# Editing a nanobody against an M67 family peptidase

The target, an M67 family peptidase from the FCB group: MRIIFSRLLWEDIRRHSAEGYPEEICGILIGEERGAERRVSRLVRAGNRMEENRRRRYLIEPLELARVERDADARGETLLGFYHSHPDHPPRPSETDLAWAWPFYSYVIQSVVKGEPKEGRCWRLREDGKGFREEEIVVE

The starting nanobody binder, numbered sequentially along its chain: QVQLVESGGGLVQPGGRLRLSCAASGFTFSLAVMQWYRQSPGTERELVAAIYVVGGGTDYGDSVKGRFTISRDNAKTTVYLEMNSLKPEDTATYYCSAMYRGKAYWGRGTQVTVSS

Co-folded model of the target and the binder:
């Protein structure tokens, strides 16, 4: 399994993550899926509906998500997953990320330490629902 | 073929309670995020509640928090909405929705009327 970004799109994720520091940011990955590969063609920055006390740092309202899915489908594209930043934390899923995970989506987590974007990793919920499996990121 | 069939709506007095059910078929239910939406005439649909796959995380619209409870039974492929302390402003058509493999599916809705 692998998820493929152009260099420009990958840098957009990193820039968005740095711009939002020390706040957590999130967005949506749109592209195509063919076999074991997902190719991201564009990003949609999520709205600022997250409340600071809710702890759902990258959650988008289901109705807004449905609108994004419908728009992507109309363009012959697919909703592939999400990205969000971890300010001053590793690029690994938390228990909260697991509790709110959707099957089939890719989850890109971009670590930002003291305002500088660091390592980013991608995760998918295991098919049995028992934790995450890492997905390879390819930047072209 | 995905099917979502809502039931349990009806007429109820303010302060009353109802339990909605949504029977689902045609997809792997345990791997879908299940949701309830509602819509009154002349308004846009609004999120009422959502229940996630892993860990059972739930989310609620602000106007129903503490009064409504979403739950699911994966063995019966059914999602429920328990509505307590109902108010006239809860009057709406309630829709079951499934988000599965990147697509949203909708039921036909069930009417809930809260009348003083």
């Amino acid at each position: 399994m692998r998820i493929i970004f152009s260099r420009l799109l990958w840098e957009d994720i990193r820039r968005h993550s740095a711009e939002g520091y020390p706040e957590e940011i999130c967005g949506i990955l749109i592209g195509e899926e063919r076999g074991a590969e997902r190719r991201v063609s564009r990003l949609v920055r999520a709205g600022n509906r997250m409340e600071e006390n809710r702890r759902r740092r990258y959650l988008i309202e289901p109705l807004e998500l449905a609108r994004v899915e419908r728009d992507a489908d109309a363009r012959g594209e697919t909703l592939l997953g999400f990205y969000h930043s971890h300010p001053d934390h590793p690029p690994r899923p938390s228990e909260t990320d697991l509790a709110w995970a959707w099957p089939f989506y890719s989850y890109v987590i971009q670590s930002v330490v003291k305002g500088e974007p660091k390592e980013g990793r991608c995760w998918r919920l295991r098919e049995d629902g028992k934790g995450f499996r890492e997905e390879e990121i390819v930047v072209e | 073929q995905v099917q979502l069939v809502e039931s349990g709506g009806g007429l109820v007095q303010p302060g009353g309670r109802l339990r909605l059910s949504c029977a689902a078929s045609g997809f792997t239910f345990s791997l879908a995020v299940m949701q309830w939406y509602r819509q009154s005439p002349g308004t846009e649909r609004e999120l009422v509640a959502a229940i996630y796959v892993v860990g059972g995380g739930t989310d609620y619209g602000d106007s129903v928090k503490g009064r409504f409870t979403i739950s699911r039974d994966n063995a019966k492929t059914t999602v429920y909405l328990e509505m307590n302390s109902l108010k006239p402003e809860d009057t709406a058509t309630y829709y079951c929705s499934a988000m599965y493999r990147g697509k949203a599916y909708w039921g036909r809705g069930t009417q809930v009327t809260v009348s003083s």

All structures and binding outcomes here were computed, and none was measured.

## Isoleucine in place of Val33, tyrosine in place of Lys103

In the starting binder, the first reference, Val33 of CDR1 rested against target Trp102. Lys103 of CDR3 lay against target Glu69 and hydrogen-bonded to it through the backbone. The model indicated that these edits weakened the interface, and they were dropped. The mutant could not be placed reliably, so neither edit could be singled out.

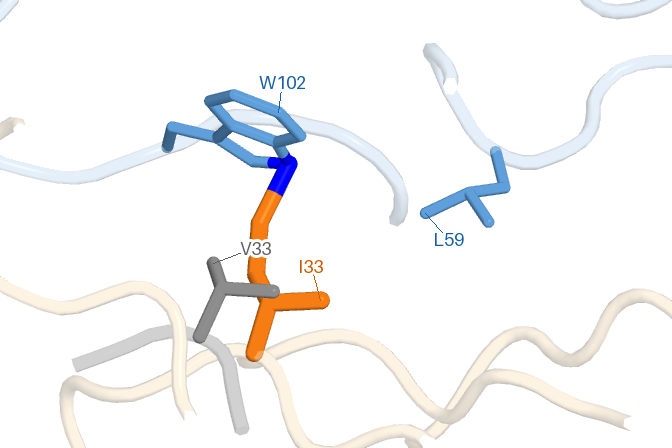
Isoleucine (orange) in place of Val33 (gray), with target Leu59 and Trp102 (blue). Each close-up shows one of several predicted models, with close polar atoms joined by dashes; the text goes by what most predictions agree on, which may be fewer bonds.

## Phenylalanine in place of Tyr52, alanine in place of Gly57

In the binder's CDR2, Tyr52 contacted target Leu59, Trp100 and Trp102, while Gly57 grazed target Ala99 and Trp100. The mutant was predicted to be the stronger binder and became the reference.

Phe52 kept both tryptophans and exchanged target Leu59 for Tyr58, and Ala57 settled against Trp100, although binder Tyr100 left target Phe104. Removing a hydroxyl and adding a methyl probably suited this aromatic patch, but their contributions were not separated.

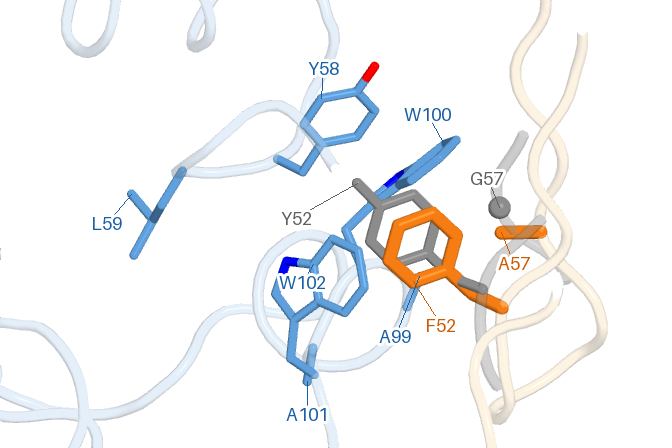
Phenylalanine in place of Tyr52 and alanine in place of Gly57, near target Tyr58, Leu59, Trp100 and Trp102.

## Leucine in place of Val54, isoleucine in place of Thr58

Binder Val54, in CDR2, touched target Leu98, Leu125 and Gly129, and binder Thr58 skimmed target Trp100. Predicted affinity was lower than the reference's.

Leu54 held only Gly129, Ile58 remained peripheral, and binder Tyr100 regained target Phe104. The longer leucine may have fitted poorly where valine met both target leucines, though Ile58 could also have contributed.

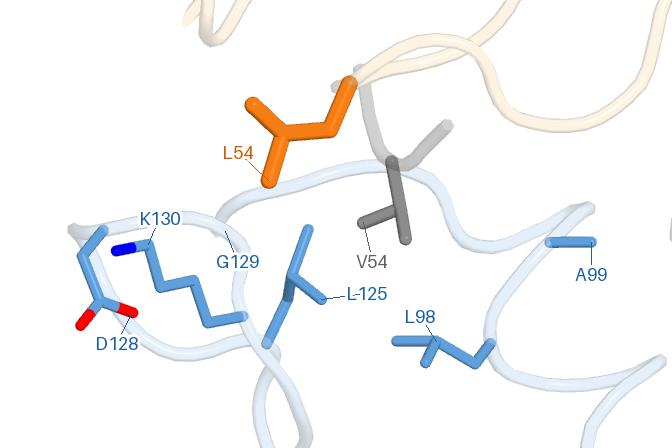
Leucine in place of Val54, near target Leu98, Leu125 and Gly129.

## Alanine in place of Val54, aspartate in place of Ala104

Binder Val54 spanned target Leu98, Leu125 and Gly129, while Ala104 of CDR3 met target Ala66. In the calculations, the mutant underperformed the reference.

Ala54 reached only Leu98. Asp104 formed a salt bridge with target Arg70 but approached the negative Glu69, and binder Tyr100 again met target Phe104. Lost hydrophobic contact, charge repulsion or both may have outweighed the gains.

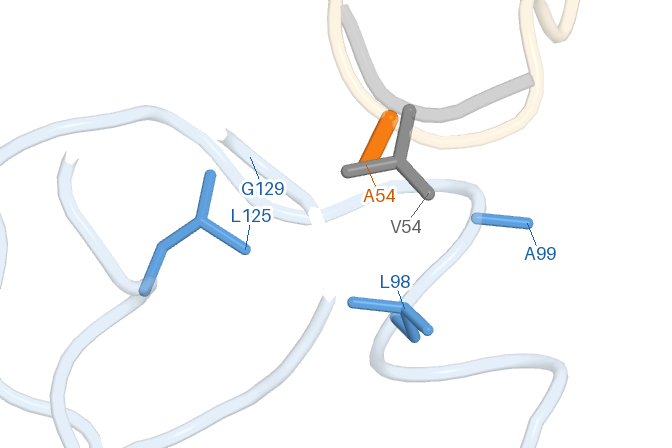
Alanine in place of Val54, near target Leu98, Leu125 and Gly129.

## Leucine in place of Phe52

Binder Phe52 sat among target Tyr58, Trp100 and Trp102. Leucine here was predicted to disfavor binding strongly. No dependable bound structure emerged, but the result suggested that this aromatic cluster needed a broad, flat ring as well as hydrophobicity.

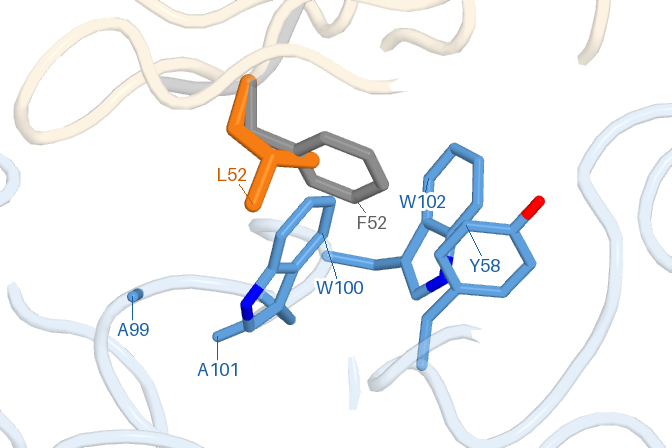
Leucine in place of Phe52, overlaid on the reference's pose, with target Tyr58, Trp100 and Trp102.

## Methionine in place of Leu31

In the reference, Leu31 of CDR1 only brushed target Pro103 and Glu127. According to the model, methionine strengthened the interface, and this mutant became the reference. Met31 made fuller contact with both residues, probably because its flexible, unbranched chain reached farther.

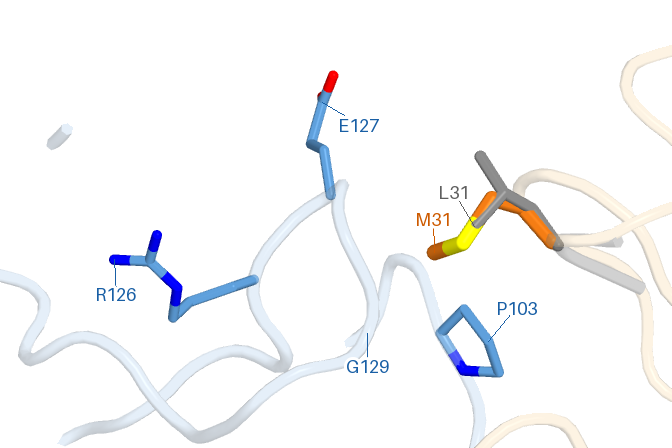
Methionine in place of Leu31, near target Pro103 and Glu127.

## Lysine in place of Phe52

Binder Phe52 lay against target Trp100 and Trp102. Built from the new reference, the lysine mutant was expected to be much the weaker binder. Its position on the target was uncertain. Losing the ring and bringing a charge into a largely nonpolar site were both plausible costs.

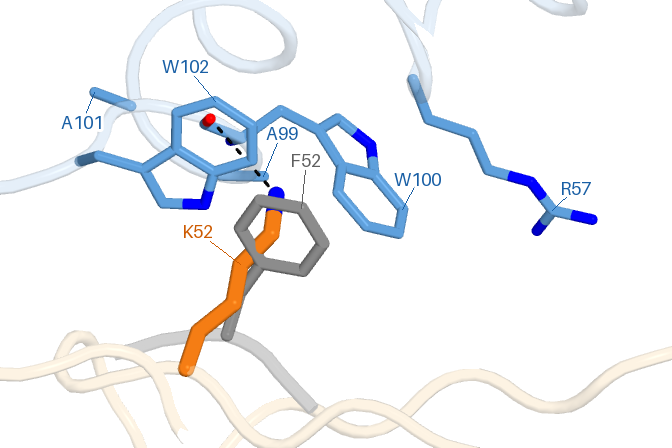
Lysine in place of Phe52, with target Trp100 and Trp102.

## Alanine in place of Val54

This edit, now made alone, shortened the binder valine that touched target Leu98, Leu125 and Gly129. Computed affinity was lower than the reference's.

Ala54 again retained only Leu98, and the return of binder Tyr100 to target Phe104 did not compensate. With both shorter and longer side chains losing contacts, valine appeared to match the available space.

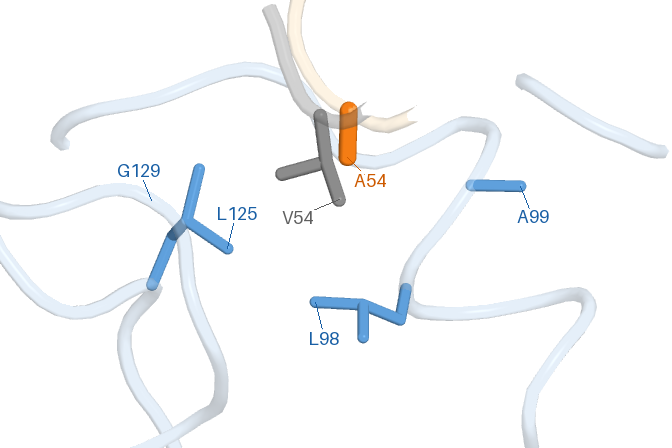
Alanine in place of Val54, beside target Leu98, Ala99, Leu125 and Gly129.

## Tyrosine in place of Ala57

Binder Ala57 nestled against target Ala99 and Trp100. The mutant fell far short of the reference in the predictions. Tyr57 touched the same pair, but binder Asp59 lost a salt bridge to target Arg57. The bulky ring may have disturbed the neighboring part of CDR2 without finding new partners.

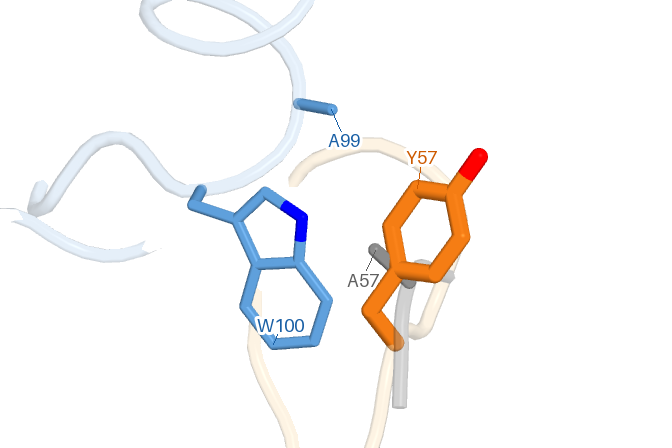
Tyrosine in place of Ala57, near target Ala99 and Trp100.

## Leucine in place of Met31, glycine in place of Ala57

These edits restored two starting residues. Binder Met31 had contacted target Pro103 and Glu127, and binder Ala57 had contacted target Ala99 and Trp100. Together the edits heavily disfavored modelled binding.

Leu31 touched target Phe104 and Glu127, and binder Tyr100 regained Phe104. Gly57 scarcely reached target Trp100, which binder Asp59 also lost. The drop exceeded the earlier gain from methionine alone, suggesting that the Ala57 methyl mattered too.

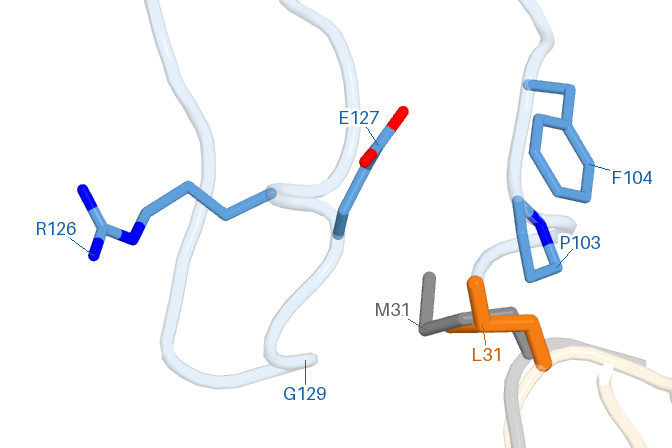
Leucine in place of Met31, near target Pro103, Phe104 and Glu127.

## Leucine in place of Phe52, valine in place of Arg101

Binder Phe52 engaged target Trp100 and Trp102, and Arg101 of CDR3 leaned on target Phe104. The model showed a greatly weakened interface. It offered no trustworthy arrangement of the complex. Leu52 had been similarly damaging alone and could explain the loss, leaving the effect of Val101 unknown.

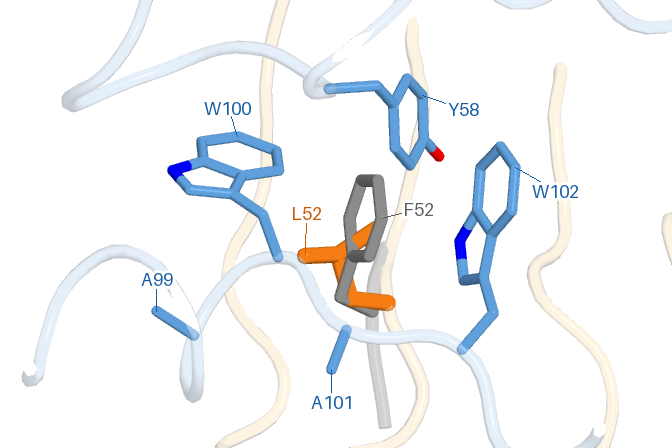
Leucine in place of Phe52, with target Tyr58, Trp100 and Trp102.

## Tryptophan in place of both Ala57 and Arg101

Binder Ala57 adjoined target Ala99 and Trp100, while binder Arg101 met target Phe104. The mutant was predicted to bind far more weakly than the reference. Its contacts could not be established. Crowding at position 57 would agree with the tyrosine result, but Trp101 might have added to the cost.

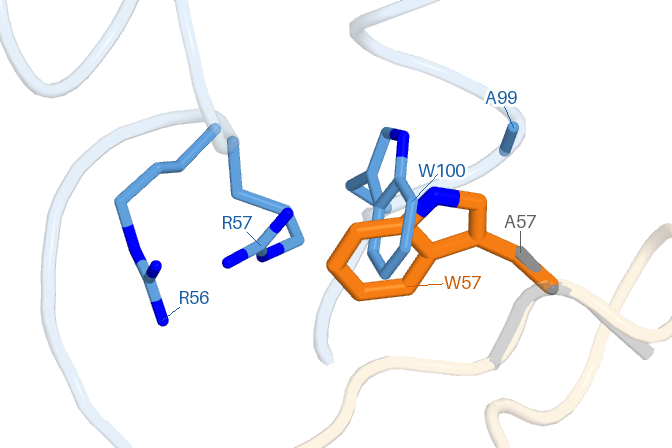
Tryptophan in place of Ala57, overlaid on the reference's pose, with target Arg56, Arg57, Ala99 and Trp100.

## Isoleucine in place of Val53, phenylalanine in place of Met99

Val53 of CDR2 touched target Pro103, and Met99 of CDR3 touched target Leu65, Ala66 and Trp102. Estimated affinity came out below the reference's.

Ile53 added target Leu125, and Phe99 traded target Ala66 for Tyr105. Elsewhere, binder Met31 lost Pro103 and binder Asp59 lost its salt bridge to target Arg57. One or both larger side chains may have shifted the binder's seating.

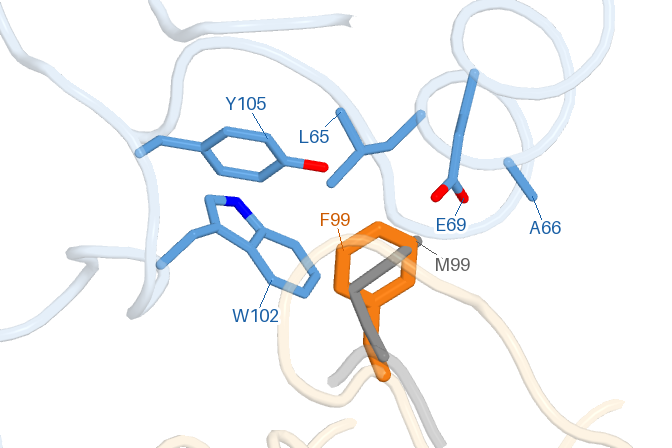
Phenylalanine in place of Met99, near target Leu65, Ala66, Trp102 and Tyr105.

## Alanine in place of Thr58

Binder Thr58, in CDR2, made only glancing contact with target Trp100. The mutant outperformed the reference in the calculations and replaced it. Ala58 was just as peripheral, so the contacts did not explain the gain.

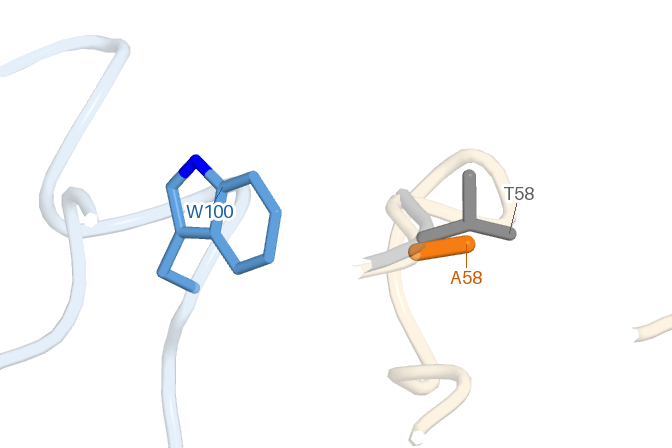
Alanine in place of Thr58, near target Trp100.

## Tryptophan in place of Ala58

Binder Ala58 lay at the fringe of target Trp100. Tryptophan here sharply disfavored predicted binding.

Trp58 hardly engaged the target either, while binder Phe52 lost target Ala101 and binder Met99 lost target Ala66. Bulk at this position may have affected the fit indirectly, consistent with alanine ranking above threonine.

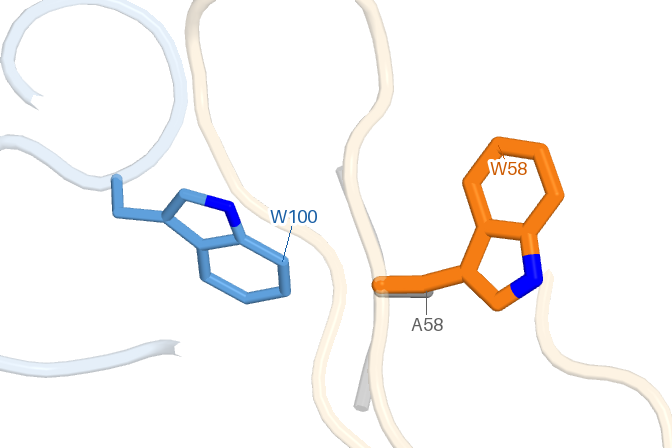
Tryptophan in place of Ala58, near target Trp100.

## Isoleucine in place of Ala104

Binder Ala104 lightly touched Ala66 and Glu69 on a target helix. The model found that isoleucine weakened the interface.

Ile104 nevertheless pressed against Ala66, binder Met31 gained target Phe104, and binder Trp106 gained target Leu63. These added contacts left the decline unexplained.

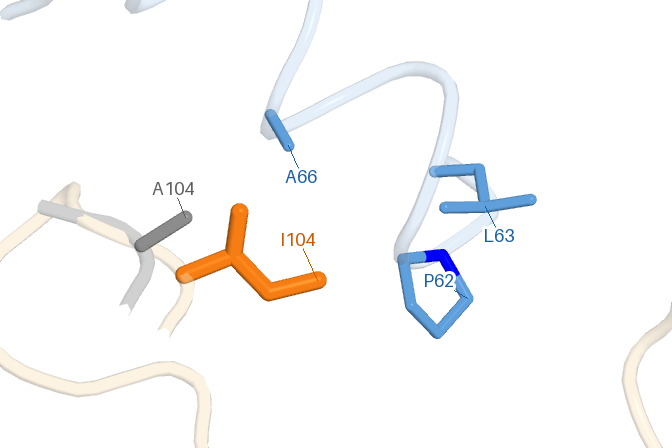
Isoleucine in place of Ala104, near target Pro62, Leu63 and Ala66.

## Lysine in place of Gly102, methionine in place of Ala104

In CDR3, Gly102 grazed target Glu69 and Tyr105, and Ala104 grazed target Ala66 and Glu69. The mutant was computed to be the stronger binder and became the reference.

Lys102 formed a salt bridge with target Glu33 and hydrogen bonds to target Thr78 and the Leu79 backbone. It also lay along target Glu69, Phe104 and Tyr105, though near the positive Arg38. Met104 covered target Pro62, Leu63 and Ala66. Binder Met31, Leu47 and Val53 gained target Phe104, Glu61 and Leu125, respectively, while binder Phe52 and Asp59 lost target Tyr58.

The long, flexible side chains probably helped by reaching surface that glycine and alanine could not, but neither edit was tested alone.

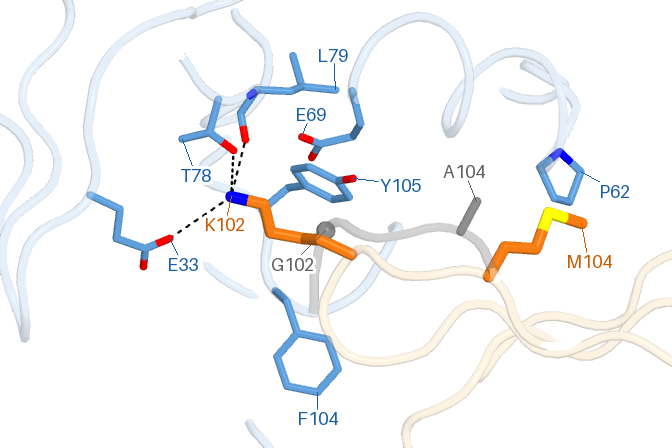
Lysine in place of Gly102 and methionine in place of Ala104, near target Glu33, Pro62, Thr78, Leu79 and Tyr105.

## The resulting design

The best design carried Met31, Phe52, Ala57, Ala58, Lys102 and Met104. It ranked far above the start in predicted binding, with a confidently modelled interface.

Its sequence: QVQLVESGGGLVQPGGRLRLSCAASGFTFSMAVMQWYRQSPGTERELVAAIFVVGGAADYGDSVKGRFTISRDNAKTTVYLEMNSLKPEDTATYYCSAMYRKKMYWGRGTQVTVSS

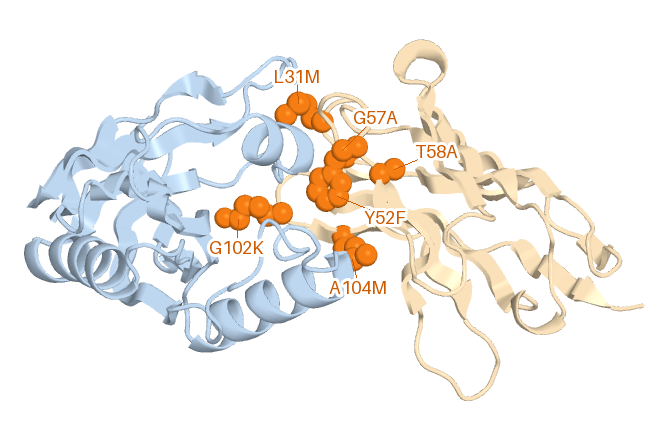
The final complex, with the target pale blue, the binder pale orange and the changed side chains as orange spheres.

## What the predictions favored

The modelled interface centered on the target's loop from Trp100 to Tyr105. Against it, the predictions favored an aromatic ring at binder position 52, alanine at 57 and flexible methionine at 31. They also preferred a small residue at 58 and valine at 54, facing target Leu98 and Leu125. Binder Val33 and Met99 supported target Trp102, and binder Tyr100 and Arg101 met target Phe104, though none was edited alone.

In CDR3, the favored combination was a long, positive side chain at 102, reaching target Glu33, and an unbranched hydrophobic one at 104, against the helix. The unedited binder residues Gln35, Tyr37, Leu47 and Trp106 held target Pro62 and Leu63, while binder Asp59 paired with target Arg56.

The predictions disfavored leucine or lysine at binder position 52, large aromatics at 57 or 58, alanine at 54 and isoleucine at 104. Extra contacts alone did not ensure better predicted binding.